# Designing an antibody against bacterial lactoylglutathione lyase

The target is bacterial lactoylglutathione lyase: MIKGIHHISMKCGMAEELAKVREFYIELLGLKVIREWAEGMMIDTGNGLLEIFTNGDGTHCLGAIRHMALLTDDVDEIAAKVKAAGYEVFIEPNDKVIASNPPYPIRMAFCYGPLGEQVEFFMER

The starting antibody Fv, with heavy (HC) and light (LC) chains each numbered sequentially: VH: EVQLVQSGAEVKKPGASVKVSCKASGFRIKYSLIHWVRQRPGQGLEWIGWIDAYTGKTMFDPKFQGKARITVDASISTAYLELSRLRSDDTAVYYCSRTHLQYWGQGTLVTVSS VL: AVVMTQTPLSLPVTLGQPASISCKSSQSLLGGNRNTYLNWFQQRPGQSPKRLIYLVSRRASGVPDRFSGSGSGTDFTLKISRVEAEDLGVYYCWQSVNDRGTFGQGTKLEIK

Predicted starting complex, target first:
Amino acid sequence: MIKGIHHISMKCGMAEELAKVREFYIELLGLKVIREWAEGMMIDTGNGLLEIFTNGDGTHCLGAIRHMALLTDDVDEIAAKVKAAGYEVFIEPNDKVIASNPPYPIRMAFCYGPLGEQVEFFMER
Amino acid sequence: EVQLVQSGAEVKKPGASVKVSCKASGFRIKYSLIHWVRQRPGQGLEWIGWIDAYTGKTMFDPKFQGKARITVDASISTAYLELSRLRSDDTAVYYCSRTHLQYWGQGTLVTVSS
Amino acid sequence: AVVMTQTPLSLPVTLGQPASISCKSSQSLLGGNRNTYLNWFQQRPGQSPKRLIYLVSRRASGVPDRFSGSGSGTDFTLKISRVEAEDLGVYYCWQSVNDRGTFGQGTKLEIK
């Protein structure tokens, strides 16, 4: 039986990249490292882990997996915080209703993360 | 707000050492790289090296290896550049900068003269 | 070591006209994560350097949209669509691939 997402993985090949990941996800977003080893770490997002490998050779691209969405109780606060830190918020906080049955009202924003990844900040209304 | 504030100007004789400080505020230095860059009078920017404050690892341009030492004291949010065996051509403004060079200190003039 | 070569080293300009600065690296600046680690910096007289462009083409926070970066492989360009007086100064390209950084020699942008 599948039990859910355990983690999503990214790779860093440079000390600068790893430092930018720490600055964004740990320092700015306040997430916590729950495990580290010689070639990586796992950062807890609350309902799954962000895994960072440090052994290079990673790939990032805009493919079928487009972004990661992080659940928050205040989209506007987080979007303002990342913008003030110099990150590009390319979709400003706004309300949407996903036209499912029943309808799913949300608030969201998007930024580019430190490695160029797309990061969504997401809350249910 | 993010700031890097450097120690004041220094005047040194050839053969001496100097230690320049770079105090970080608005972020925890623990998670950052700190770069050091010099600019000799009338010349361009020269990268010296960095320290990864989280791991303690350093990296240097080969011409500064053995000349420069970079350290950090995370308890006071301060990085240091130490230069040894100073020569007159080490006269320069020395800058610190954060991980991706978006934030720069104000620079520290080190003058080496007899 | 990666060598960064800028041309021209001095660029006389007329206010309101475009300007273009070239930077060529001795090696590919493509990192393991497929990002290209090429940045542009501006240094106005008497000031600390300021980052303008990172990852070839992304403008840093607060940088006017008249600045743009482009390029790939080993050849990169910074463009200013309409030069303003506040744009005068020295421009540097910078690479940081393989954990060691290198600046170009600088290009001085000055009034004709």

All structures and outcomes here come from computation, not experiment.

## Round 1: HC L33F + LC S96V

After these changes, does the binder hold the target more or less avidly?

Result: Far less avidly, the prediction says, so the starting design stays. HC L33 in CDR-H1 rests against the target's helical A15, E16 and A19, while LC S96 in CDR-L3 hydrogen-bonds to target E16. Phenylalanine adds bulk and valine lacks the hydroxyl, but the variant has no reliable pose to show which matters.

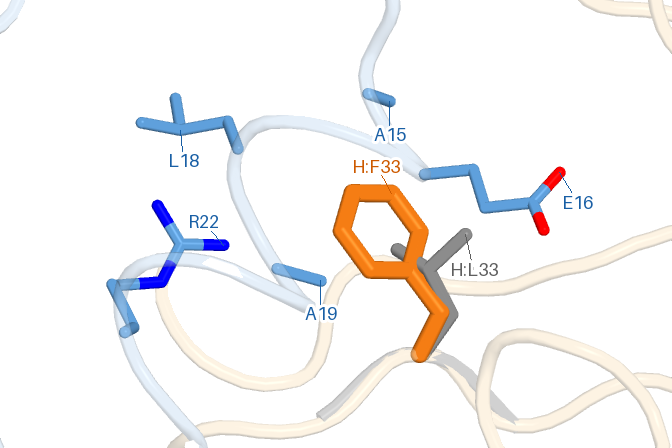
HC L33F overlaid on the earlier pose near target A15, E16 and A19, with the old side chain gray, the new orange and target residues blue. Only one of the repeated predictions is pictured each time, with dashes for its possible hydrogen bonds; the text counts only contacts that most of the models share.

## Round 2: HC H100F + LC N35F

How is the thermodynamic favourability of binding affected?

Result: It is predicted to rise, making this the running best. In CDR-H3, HC H100 packed against target K20; phenylalanine also covers E16 and E17, with a backbone hydrogen bond to E16. In CDR-L1, LC N35 only grazed target L115; phenylalanine lies against H60, L115 and G116. The added packing plausibly helps, as may new hydrogen bonds from HC H35 and Q102 to target E16 and K20, although LC N33 and S96 lose theirs.

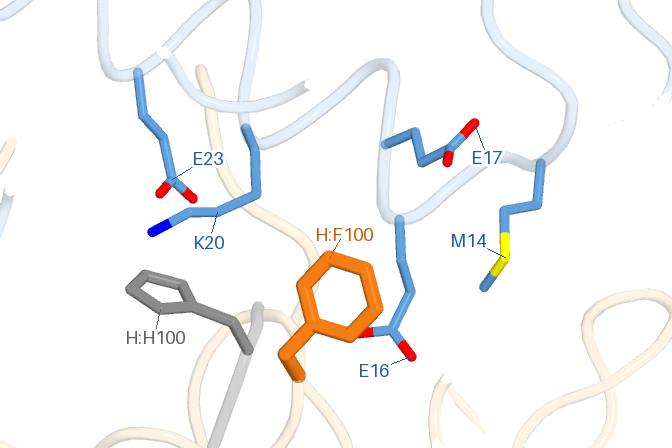
HC H100F with target E16, E17 and K20.

## Round 3: HC R28Y + HC R98E

Would you keep this variant or drop it?

Result: Drop it; predicted binding suffers badly, and no dependable pose emerges. HC R28 in CDR-H1 hydrogen-bonds through its backbone to target E27, and HC R98 in CDR-H3 forms salt bridges with target E23 and E27. Placing glutamate beside two acids probably causes repulsion, though the tyrosine may contribute.

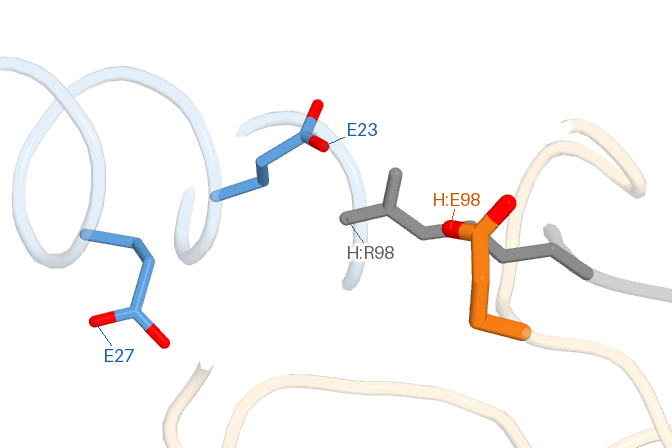
HC R98E with target E23 and E27.

## Round 4: HC L33S + LC D99M

Is binding now more or less avid?

Result: Much less avid in the model, so both changes are discarded. HC L33 packs against target A15 and E16, while LC D99 in CDR-L3 contacts target M14 and hydrogen-bonds to the A15 backbone. Serine offers less nonpolar surface and methionine is a poor hydrogen-bond acceptor, but these remain guesses without a trustworthy pose.

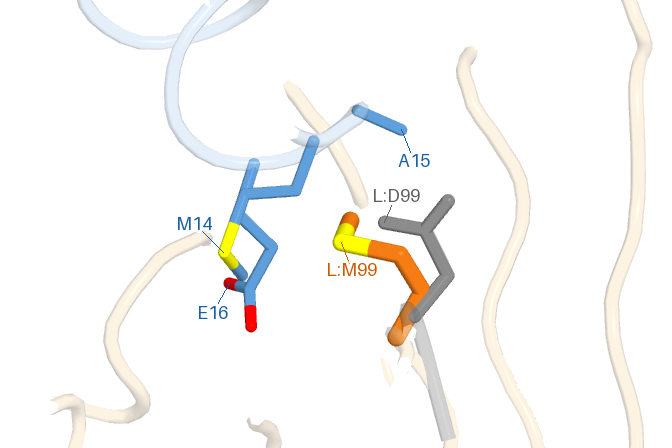
LC D99M overlaid on the earlier pose near target M14 and A15.

## Round 5: HC Y54G + LC Y37K

What happens to the favourability of binding?

Result: It falls steeply in the prediction, and the running best stands. HC Y54 in CDR-H2 packs against target R22 and E36, hydrogen-bonding to E36. LC Y37 in CDR-L1 packs against target M14 and E17, hydrogen-bonding to E17. Losing both rings and their hydroxyls may explain why no convincing pose appears.

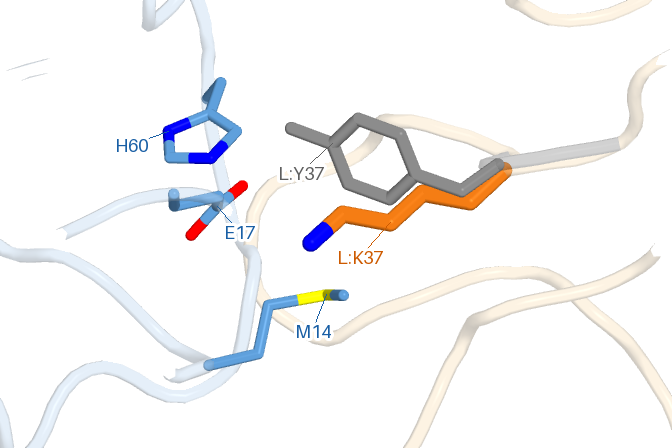
LC Y37K overlaid on the earlier pose near target M14 and E17.

## Round 6: HC W50E + HC D52Y

Is this pair one to keep or to drop?

Result: Drop it; modelled binding is far poorer and the pose uncertain. In CDR-H2, HC W50 covers target A15 and HC D52 forms a salt bridge with target R22. Glutamate presumably suits alanine's methyl group poorly, while tyrosine has no charge to pair with arginine.

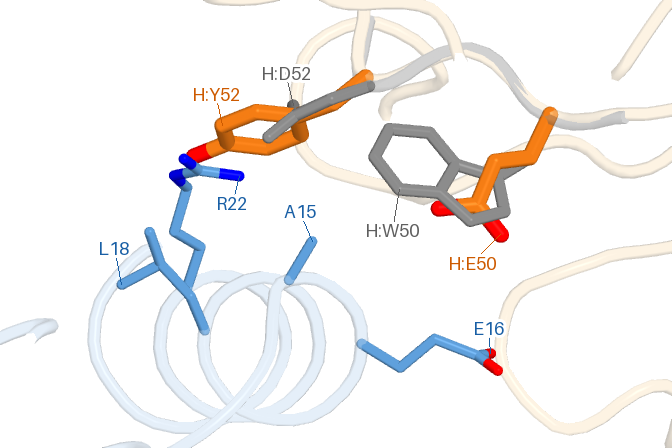
HC W50E + HC D52Y overlaid on the earlier pose near target A15 and R22.

## Round 7: HC R28T + LC L38V

Does avidity rise or fall?

Result: It is predicted to rise, and both changes enter the running best. HC T28 preserves the backbone hydrogen bond to target E27 and adds packing there, suggesting that arginine's charge is dispensable. LC position 38 in CDR-L1 has no steady target contact either way. HC Y31 also gains a backbone hydrogen bond to target R22, but neither change can claim the benefit alone.

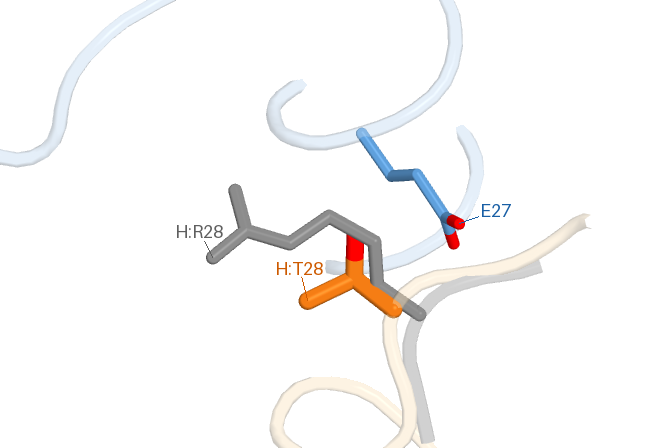
HC R28T with target E27.

## Round 8: HC H35F + LC R34Y

Does binding become more or less favourable?

Result: Less favourable, as computed, so neither change stays. HC H35 in CDR-H1 hydrogen-bonds to target E16, whereas phenylalanine only packs there. LC R34 in CDR-L1 hydrogen-bonds to the target's D57 backbone and packs against D57 and G58; tyrosine packs against G58 and T59 without that bond. These polar losses seem to outweigh gains elsewhere, including LC S96's restored bond to target E16.

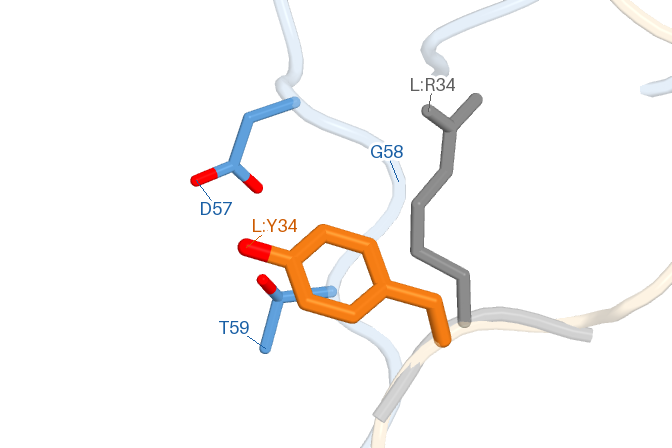
LC R34Y with target D57, G58 and T59.

## Round 9: HC T99K + LC S96P

Would you carry these changes forward?

Result: No; predicted binding deteriorates sharply. HC T99 in CDR-H3 packs against target E16 and K20 and hydrogen-bonds to E23. Lysine makes only a backbone hydrogen bond to target E16, perhaps because it is too long or repelled by K20. LC S96 brushed target M14 and E16, and proline packs against M14. HC R98 and Q102 also lose their links to target E27 and K20.

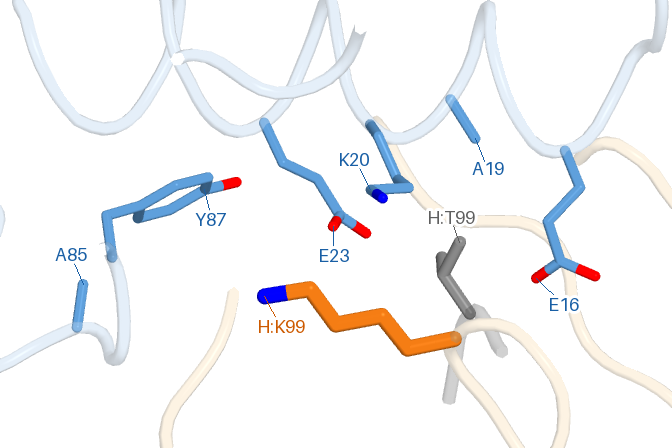
HC T99K with target E16, K20 and E23.

## Round 10: LC L29Y + LC R58K

Does the binder grip more or less avidly?

Result: More avidly, the model suggests, and this becomes the running best. LC position 29 in CDR-L1 makes no steady target contact before or after. LC position 58 in CDR-L2 goes from none to grazing target E88. Neither explains the gain directly, but it may come from LC R34's new salt bridge with target D57 and HC F100's added packing against target M14.

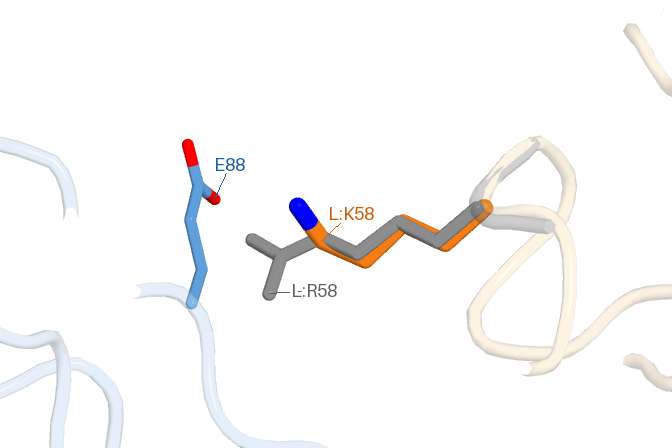
LC R58K with target E88.

## Round 11: HC Q102D + LC D99T

How does the favourability of binding respond?

Result: The prediction shows a large drop, so the pair is set aside. HC Q102 in CDR-H3 hydrogen-bonds to target K20; the shorter aspartate loses steady contact despite its complementary charge. LC T99 packs against target A15 but gives up aspartate's bond to that backbone and its contact with M14. HC Y31, H35 and R98 lose polar contacts too, suggesting wider disruption.

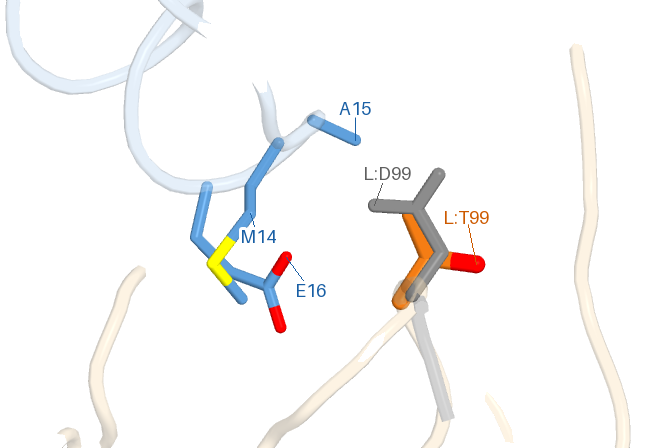
LC D99T with target M14, A15 and E16.

## Round 12: HC L33A + HC D52E

Should this variant be kept or dropped?

Result: Dropped; binding is expected to weaken. HC L33 packs against target E16 and A19, which alanine scarcely reaches. HC E52 retains the salt bridge with target R22, although HC Y31 loses its backbone bond there. Reduced packing is a plausible cause, but the longer acid may share responsibility.

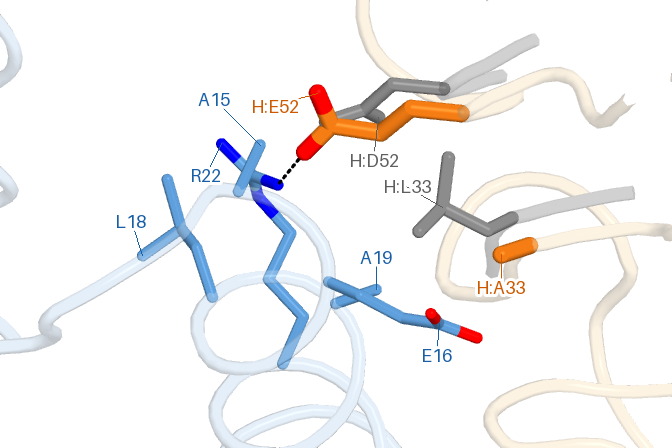
HC L33A + HC D52E with target E16, A19 and R22.

## Round 13: HC S32A + HC L101V

Is the target bound more or less avidly?

Result: Less avidly, by prediction, leaving the running best unchanged. HC S32 in CDR-H1 hydrogen-bonds to target E23, while alanine merely brushes A19 and E23. HC position 101 in CDR-H3 grazes target E16 either way. The missing hydroxyl is the likelier cause, and HC R98 also loses its salt bridge with target E27.

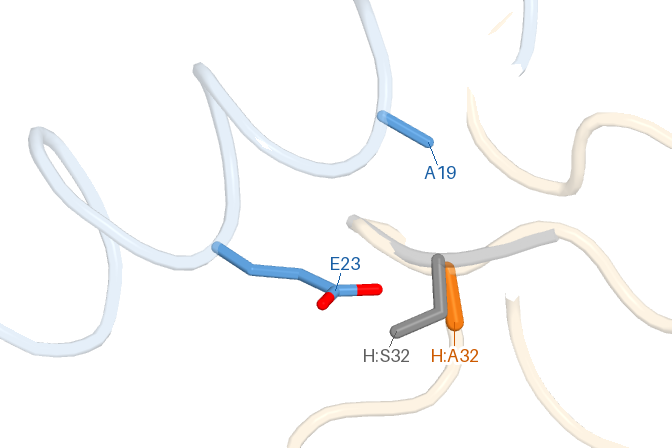
HC S32A with target A19 and E23.

## Round 14: HC F100P + LC F35Y

Which way does the favourability of binding move?

Result: Far downward in the model, so neither change is adopted. HC F100 covers target M14, E16, E17 and K20 and hydrogen-bonds to E16 through its backbone. Proline, lacking both the aromatic ring and a backbone NH, only skims target E16. LC Y35 keeps packing against target H60 and trades packing at L115 and G116 for hydrogen bonds to the G58 and L115 backbones. Proline seems the likelier culprit, though it is not tested alone.

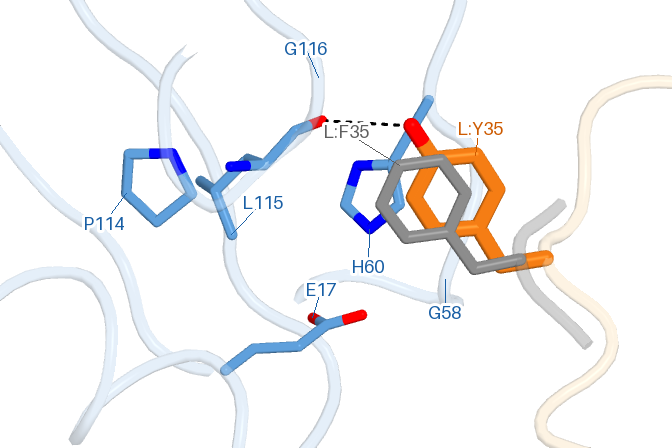
LC F35Y with target G58, H60, L115 and G116.

## What this target wants

The overall best comes from round 10 and is predicted to bind far better than the start, with a confidently modelled interface. It carries HC R28T + HC H100F + LC L29Y + LC N35F + LC L38V + LC R58K.

Its sequence: VH: EVQLVQSGAEVKKPGASVKVSCKASGFTIKYSLIHWVRQRPGQGLEWIGWIDAYTGKTMFDPKFQGKARITVDASISTAYLELSRLRSDDTAVYYCSRTFLQYWGQGTLVTVSS VL: AVVMTQTPLSLPVTLGQPASISCKSSQSYLGGNRFTYVNWFQQRPGQSPKRLIYLVSKRASGVPDRFSGSGSGTDFTLKISRVEAEDLGVYYCWQSVNDRGTFGQGTKLEIK

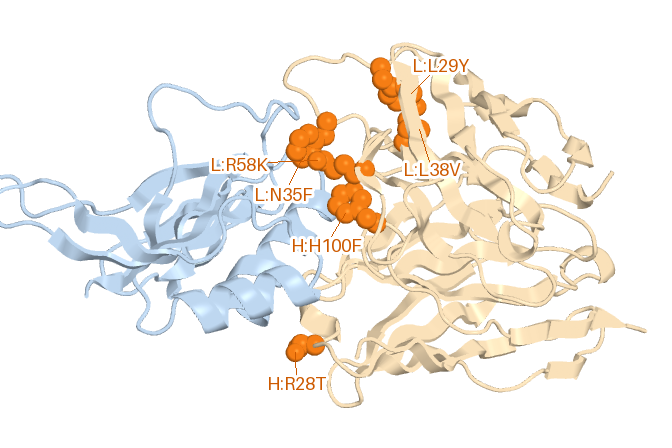
The final complex, with the target pale blue, the binder pale orange and side chains that differ from the start as orange spheres.

Because changes come in pairs, each preference is an inference. Along the target's helical face, the predictions favor nonpolar packing from HC F100, L33 and W50, with the tyrosines HC Y31, HC Y54 and LC Y37 around them. Against the target's H60 and L115 loops, they favor phenylalanine at LC 35.

They also favor matched charges: HC R98 for target E23 and E27, HC D52 for target R22, and LC R34 for target D57. Hydrogen bonds come from HC S32 and T99 to target E23, HC T28 to target E27, HC H35 to target E16, HC Q102 to target K20, and LC D99 to the target's A15 backbone.

The predictions argue against an acid at HC 98, lysine at HC 99, proline at HC 100, resizing HC L33, and giving up established hydrogen bonds for packing alone.